The target was an ArsR family transcriptional regulator from Acidipropionibacterium acidipropionici.

Target sequence: MSDAKGTPSDDDLVFKALASPVRRQILDLLKESPRTTGEVCAKVQGLDRTTVLQHLRVLERAGIVNGDKVGRQRRLTLAPLPIKRIYDRWIGDYARAAVDLLESLGQ

Starting nanobody, numbered sequentially along the chain: EVKLVESGGGLVQPGGSLRLSCAASGSSFSDLWVGWYRQTPGKQRDLVADIDDRGIIKYGDSVKGRFTISRDNTKNTVYLQMNSLKPEDTAVYYCYGATDGARIYWGQGTQVTVSS

This is the structural model for those sequences.
Amino acid sequence: MSDAKGTPSDDDLVFKALASPVRRQILDLLKESPRTTGEVCAKVQGLDRTTVLQHLRVLERAGIVNGDKVGRQRRLTLAPLPIKRIYDRWIGDYARAAVDLLESLGQ
Amino acid sequence: EVKLVESGGGLVQPGGSLRLSCAASGSSFSDLWVGWYRQTPGKQRDLVADIDDRGIIKYGDSVKGRFTISRDNTKNTVYLQMNSLKPEDTAVYYCYGATDGARIYWGQGTQVTVSS
């Protein structure tokens, strides 16, 4: 697993990848268990196979889904570290700032 | 790299039939997901039918029961048998192939026109 996704452009890829309900659905499926590409296609209802493949490519480019060939099948797994880096860098710090502001107002 | 060439399009009357063929060259055909999309002017491409590498078939709702997709791995070819054609089936039909679920290849398209 590559963990070299710390550049600013890597953050943009993760934000873009997360900005889709379908891609978030795929991530939830992979959080439950690893799955083949075909299994993801079968579970994401209402979308064609080619559309699901395009979403998977976005997730893989962002480094939050890994695809490994196991025999004839491609096994997809969740790689959550880039999401944690977004939380630590962009969400956690801003939540702390909001708490600090409330404290300064005497609340 | 995969190259796809469609054939079999043309003009047909309503209620008629056509058979489209798509010959593939390049990567191992039996590992490809293969199928057909169609596009009318001003609209996005819509799924007509596809077959994955395990032989599982999916059809678009508007063609189910009228169209049949098949593949012949010895000839590296995917076919679309179109029966009971309607004017609404008029479109450019594109063959597609996908390798390992990651890269998608498209043919140049073949025109199908259903008109009296």

All structures and binding effects here were computed, so they are plausible estimates rather than measurements.

The first variant changed binder Asp100 to Gln and Ile104 to His, both in CDR3. Asp100 had rested against target Arg74, and Ile104 against target Thr50 and Leu53. With these edits, the binder was predicted to hold the target far less firmly. No reliable pose emerged, and either edit could have been responsible.

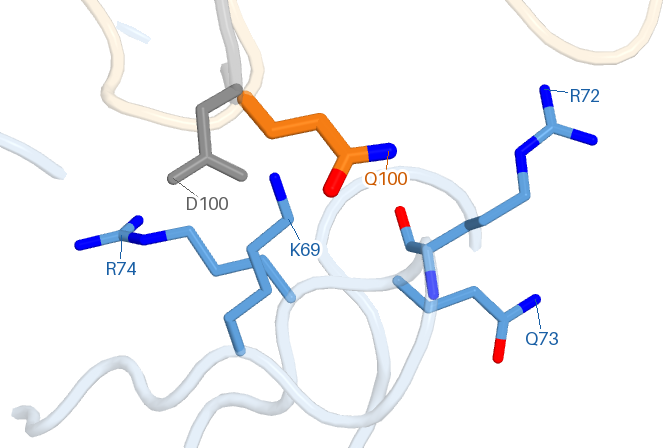
Asp100 to Gln overlaid on the earlier pose, with the old side chain gray, the new orange, and target Lys69, Arg72, Gln73 and Arg74 blue. Each close-up shows one of several predicted models, with close polar atoms joined by dashes; a bond that most other predictions lack is treated as absent in the text.

In CDR2, binder Asp52 and Ile56 both went to Gln. Each had engaged target Arg49, Asp52 through a salt bridge and Ile56 through a backbone hydrogen bond. This binder likely ranked far below the running best. Its placement was uncertain, though losing a charge beside the arginine may have contributed.

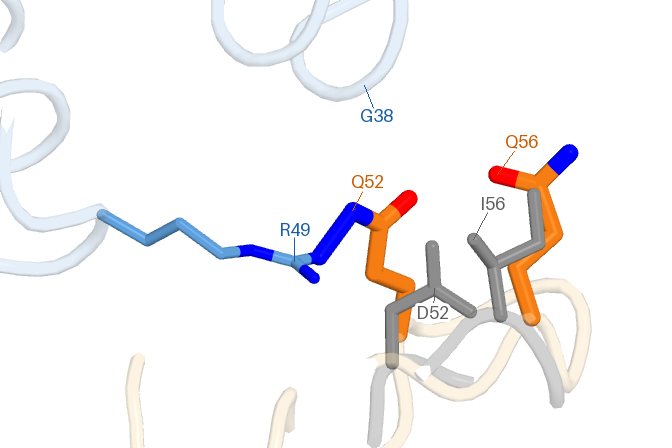
Asp52 to Gln and Ile56 to Gln, near target Gly38 and Arg49.

Next came binder Ser30 to Asn in CDR1 and Tyr96 to Asp in CDR3. Ser30 had grazed target Arg72, while Tyr96 lay against target Thr50. Benchmarked against the running best, the variant ranked far lower for predicted binding. It had no dependable pose; perhaps a small carboxylate could not replace the ring's packing.

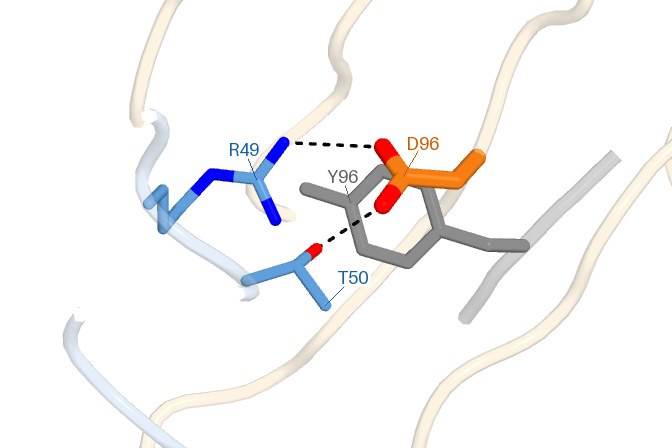
Tyr96 to Asp, near target Arg49 and Thr50.

Binder Asp100 to Glu lengthened the side chain beside target Arg74. The binder was expected to hold the target about as firmly, and the edit was not kept. Glu100 hydrogen bonded to target Thr37 and the Arg74 backbone and touched Gln73, but these contacts brought no evident advantage.

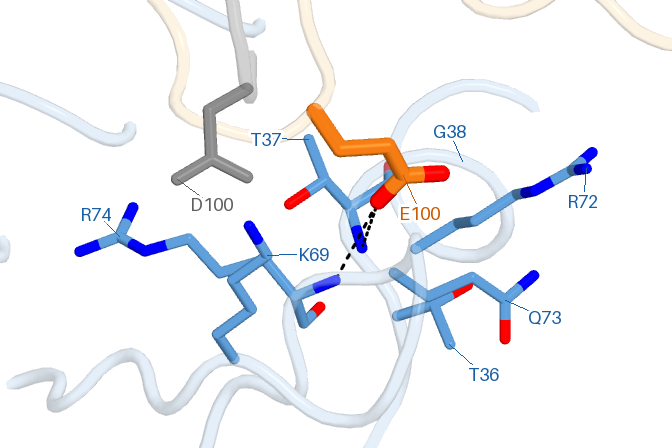
Asp100 to Glu, with target Thr37, Gln73 and Arg74.

Binder Tyr96 to Asp was then paired with Asp100 to Thr, replacing residues that leaned on target Thr50 and Arg74, respectively. The binder likely fell far below the running best and could not be placed reliably. Both variants containing Asp96 had now fared badly, although neither isolated it.

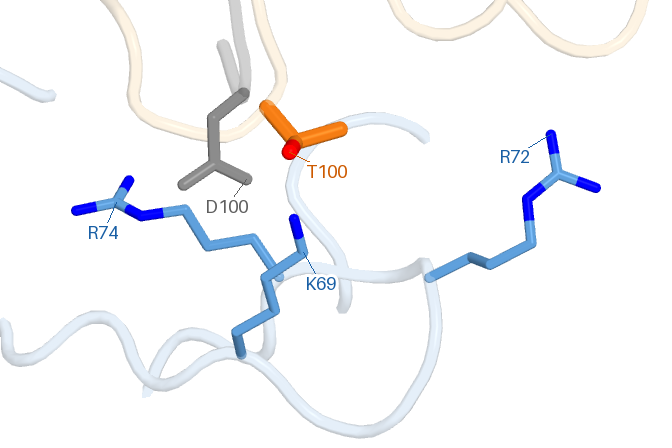
Asp100 to Thr overlaid on the earlier pose, near target Lys69, Arg72 and Arg74.

Binder Ile104 to Thr altered only the side chain lying against target Thr50 and Leu53. Compared with the running best, this variant ranked far lower for computed binding. No convincing complex formed. Threonine is also branched, but smaller and polar, suggesting that this helical surface needed hydrophobic bulk.

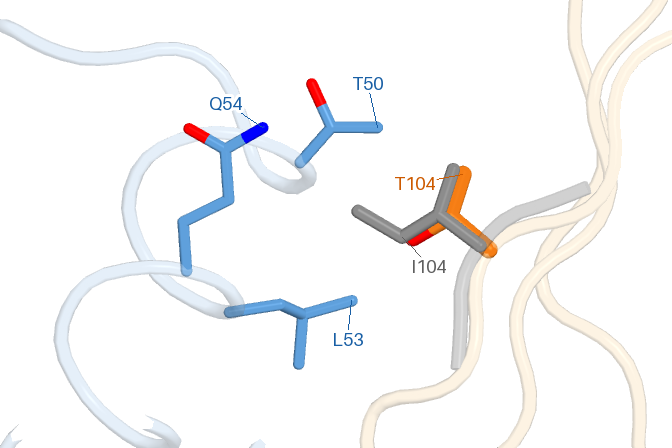
Ile104 to Thr, with target Thr50, Leu53 and Gln54.

Another variant combined binder Asp31 to Ile with Tyr96 to Phe. Asp31 had formed a salt bridge with target Arg72, and Tyr96 had covered target Thr50. The modelled grip was far weaker, and the pose was unresolved. The missing charge, the missing hydroxyl or both could have mattered.

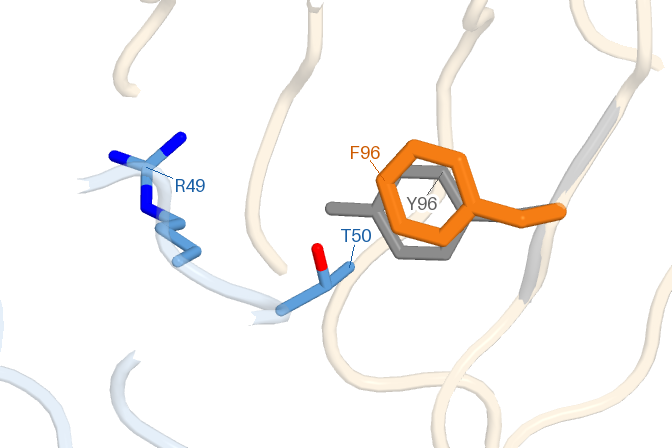
Tyr96 to Phe overlaid on the earlier pose, near target Arg49 and Thr50.

Binder Asp53 to Asn, in CDR2, came with Asp100 to Glu. Asp53 had only brushed target Arg72, and Asp100 had rested on target Arg74. This binder likely ranked above the running best, and both edits were carried forward.

Asn53 made backbone-mediated hydrogen bonds with target Arg72, while Glu100 again reached target Thr37, Gln73 and Arg74. The backbone of binder Ser30 also bonded to Arg72, and binder Lys58 met target Arg49 despite their like charges. Since Glu100 alone had been neutral, Asn53 probably made the difference, by itself or together with the glutamate.

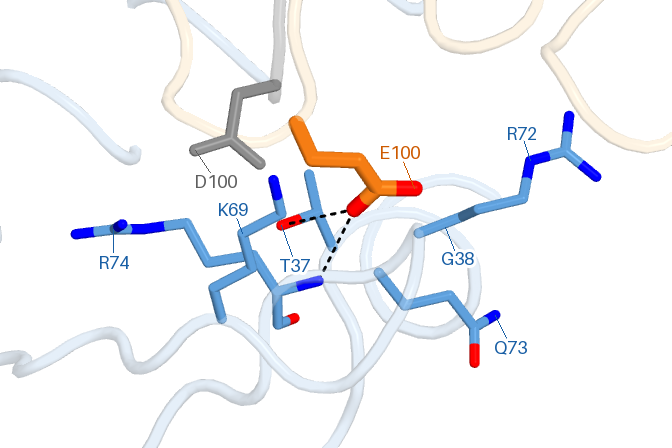
Asp100 to Glu, with target Thr37, Arg72, Gln73 and Arg74.

On that background, binder Asp50 went to Phe and Tyr96 to Arg. Asp50 had made a salt bridge with target Arg49, and Tyr96 had contacted target Thr50. Against the running best, predicted binding ranked far lower. There was no trustworthy pose, but removing an acid and adding a base near Arg49 was plausibly unfavorable.

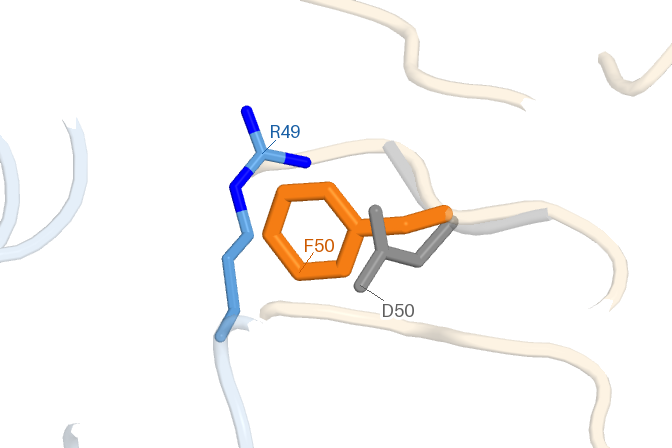
Asp50 to Phe overlaid on the earlier pose, beside target Arg49.

Binder Ile51 to Leu changed a CDR2 residue that scarcely reached target Arg49. The binder was predicted to hold on far less firmly, with no settled pose. So marginal a contact did not explain the loss.

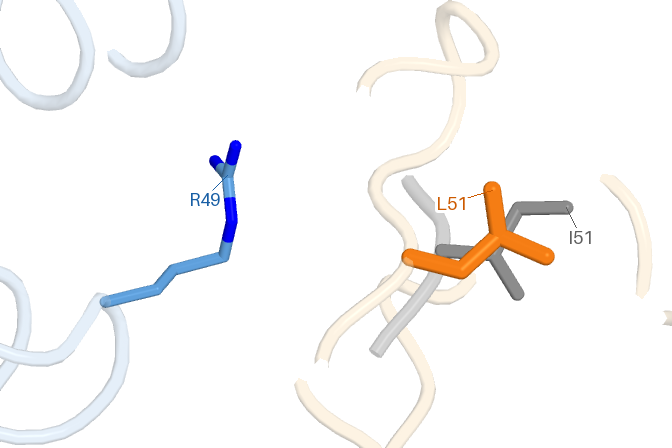
Ile51 to Leu, beside target Arg49.

Binder Trp33 to Tyr was tried with Glu100 to Leu. Trp33, in CDR1, had spread across target Thr37, Gly38, Cys41, Arg49 and Leu53, while Glu100 hydrogen bonded to target Thr37 and Arg74. The binder likely ranked far beneath the running best. Its pose was unclear, but tyrosine offers less surface and leucine's side chain cannot hydrogen bond, so either might have hurt.

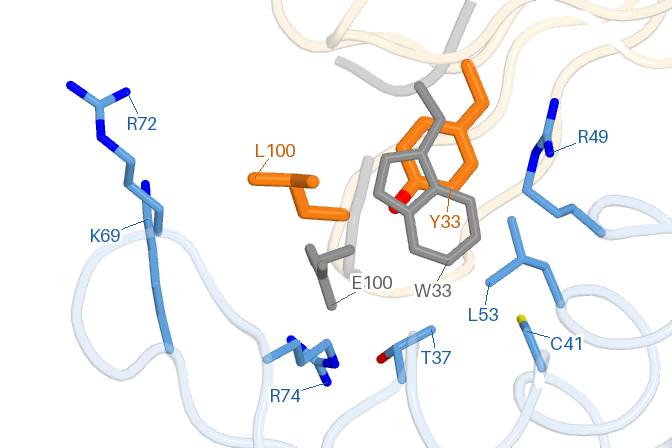
Trp33 to Tyr and Glu100 to Leu, with target Thr37, Cys41, Arg49, Leu53 and Arg74.

Binder Arg103 to Asp reversed a CDR3 charge that had sat close to target Arg57. Benchmarked against the running best, the variant ranked higher for predicted binding and replaced it. Asp103 formed a salt bridge with Arg57, presumably turning repulsion into attraction. Elsewhere, binder Lys58 no longer brought its charge near target Arg49, and binder Glu100 lost a hydrogen bond to target Thr37.

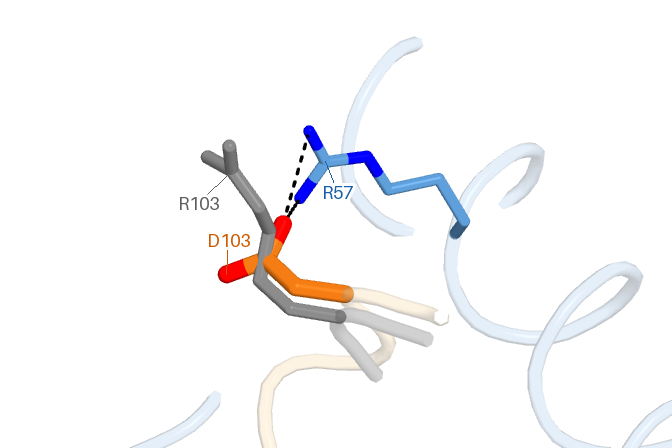
Arg103 to Asp, beside target Arg57.

In CDR2, binder Ile51 then went to Thr and Arg54 to Ile. Ile51 had skimmed target Arg49, and Arg54 had lightly touched target Arg72 and Gln73. With these edits, the binder was expected to hold the target more firmly, and both were kept.

Ile54 settled against target Gln73, while Thr51 stayed peripheral. Binder Glu100 regained its bond to target Thr37, although binder Asp52 lost its salt bridge to target Arg49 and binder Leu47 left target Asp48. Better packing and less positive charge near Arg72 may have helped, but neither edit was tested alone.

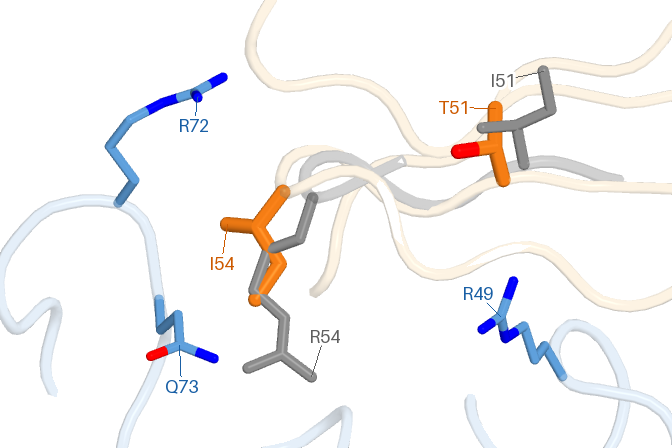
Arg54 to Ile and Ile51 to Thr, with target Arg49, Arg72 and Gln73.

Binder Glu100 to Asp and Asp103 to Arg restored two starting residues. Glu100 had bonded to target Thr37 and Arg74, and Asp103 had paired with target Arg57. The binder likely ranked below the running best. Asp100 merely rested on Arg74, Arg103 again faced a like charge, and binder Ile54 left target Gln73. These losses apparently outweighed the recovered contacts of binder Leu47 and Asp52.

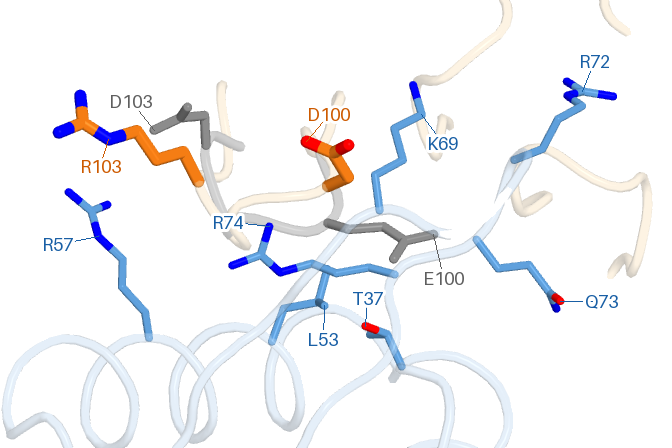
Glu100 to Asp and Asp103 to Arg, with target Thr37, Arg57 and Arg74.

Binder Gly101 to Glu added a side chain where the CDR3 backbone had hydrogen bonded to target Arg57. The variant ranked about level with the running best for computed binding and was not adopted. Glu101 made a salt bridge with target Arg74 in place of that bond, perhaps an even trade.

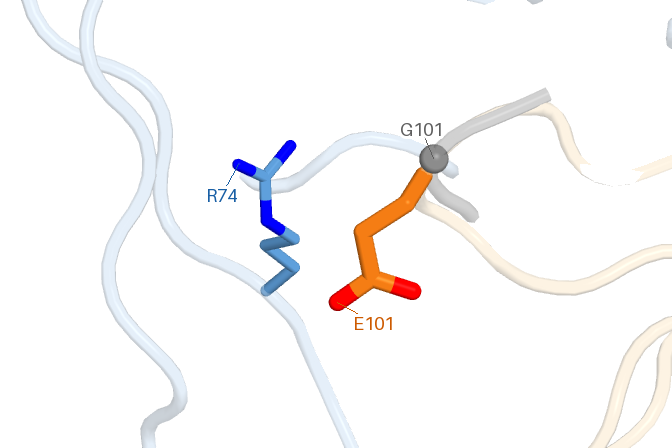
Gly101 to Glu, beside target Arg74.

Binder Trp33 to Asp replaced the ring spanning target Thr37, Gly38, Cys41, Arg49 and Leu53. The predicted hold was far weaker, and no credible pose remained. A short, charged side chain presumably could not cover that broad patch, even with an arginine nearby.

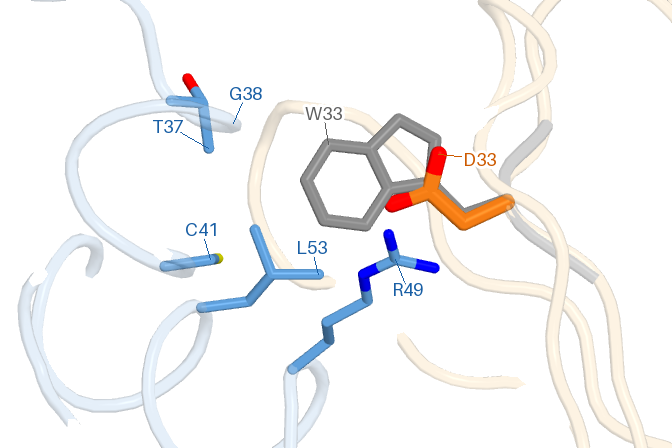
Trp33 to Asp overlaid on the earlier pose, with target Thr37, Gly38, Cys41, Arg49 and Leu53.

Binder Thr51 and Asp52, both by now only grazing target Arg49, each went to Trp. The binder likely ranked far below the running best. It could not be positioned with confidence; two large rings may have crowded or distorted CDR2.

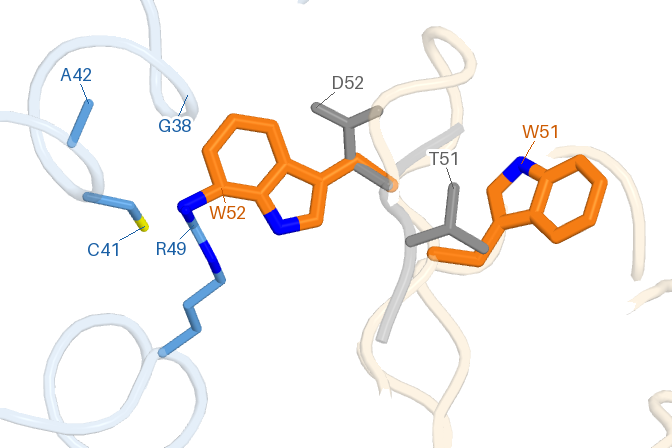
Thr51 to Trp and Asp52 to Trp, near target Gly38, Cys41, Ala42 and Arg49.

Binder Glu100 to Asp, on its own, shortened the side chain bonded to target Thr37 and the Arg74 backbone. Set against the running best, it ranked lower for predicted binding. Asp100 bonded to Arg74 through its own backbone but missed Thr37. The extra reach seemed useful here, though the two acids had been interchangeable in the starting design.

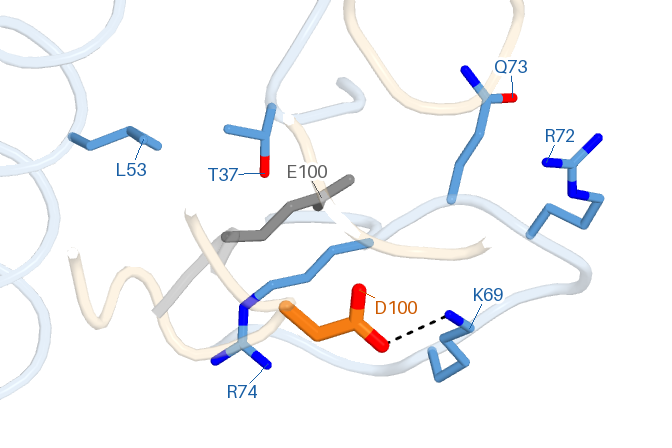
Glu100 to Asp, with target Thr37, Gln73 and Arg74.

Binder Asp50 to Tyr was combined with Gly101 to Ala. Asp50 had paired with target Arg49, and the Gly101 backbone had bonded to target Arg57. The binder was modelled as holding far less firmly, without a reliable pose. Both aromatic replacements of Asp50 removed its salt bridge, a plausible cause, but each came with another edit.

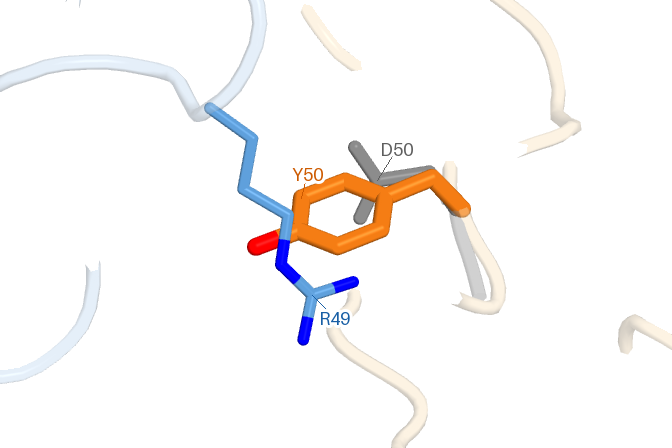
Asp50 to Tyr overlaid on the earlier pose, beside target Arg49.

The best design overall carried Ile51 to Thr, Asp53 to Asn, Arg54 to Ile, Asp100 to Glu and Arg103 to Asp. It ranked far above the start for predicted binding, with moderate confidence in its interface.

Final sequence: EVKLVESGGGLVQPGGSLRLSCAASGSSFSDLWVGWYRQTPGKQRDLVADTDNIGIIKYGDSVKGRFTISRDNTKNTVYLQMNSLKPEDTAVYYCYGATEGADIYWGQGTQVTVSS

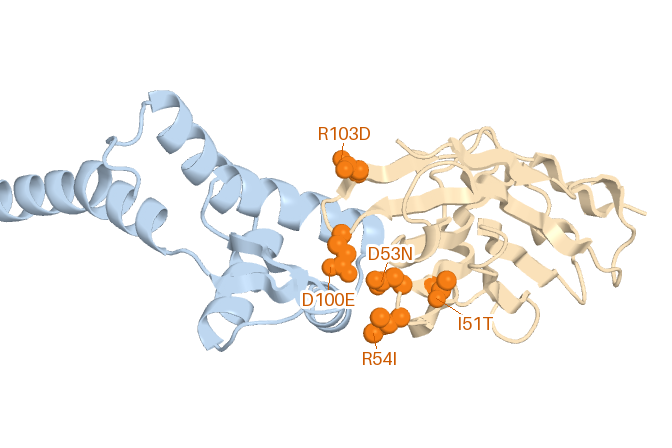
The final complex, with the target pale blue, the binder pale orange and side chains that differ from the start as orange spheres.

For this target, the predictions favored a binder that kept broad packing against the helices: Trp33 over the patch around target Cys41 and Leu53, hydrophobic Ile104 by target Thr50 and Gln54, and probably Tyr96 on Thr50. Framework Tyr37, never edited, hydrogen bonded to target Asp48 and Thr50.

Around that core, they favored suitable partners for the target's arginines, with binder Asp103 opposite Arg57, probably Asp50 opposite Arg49, and neutral Asn53 hydrogen bonding to Arg72. In the final setting, binder Glu100 had the length to reach target Thr37, and Ile54, introduced alongside Thr51, packed against target Gln73. The predictions argued against small polar residues at binder positions 33 and 104, a positive charge at 103, leucine at 51 and, less certainly, aromatic rings at 50 to 52.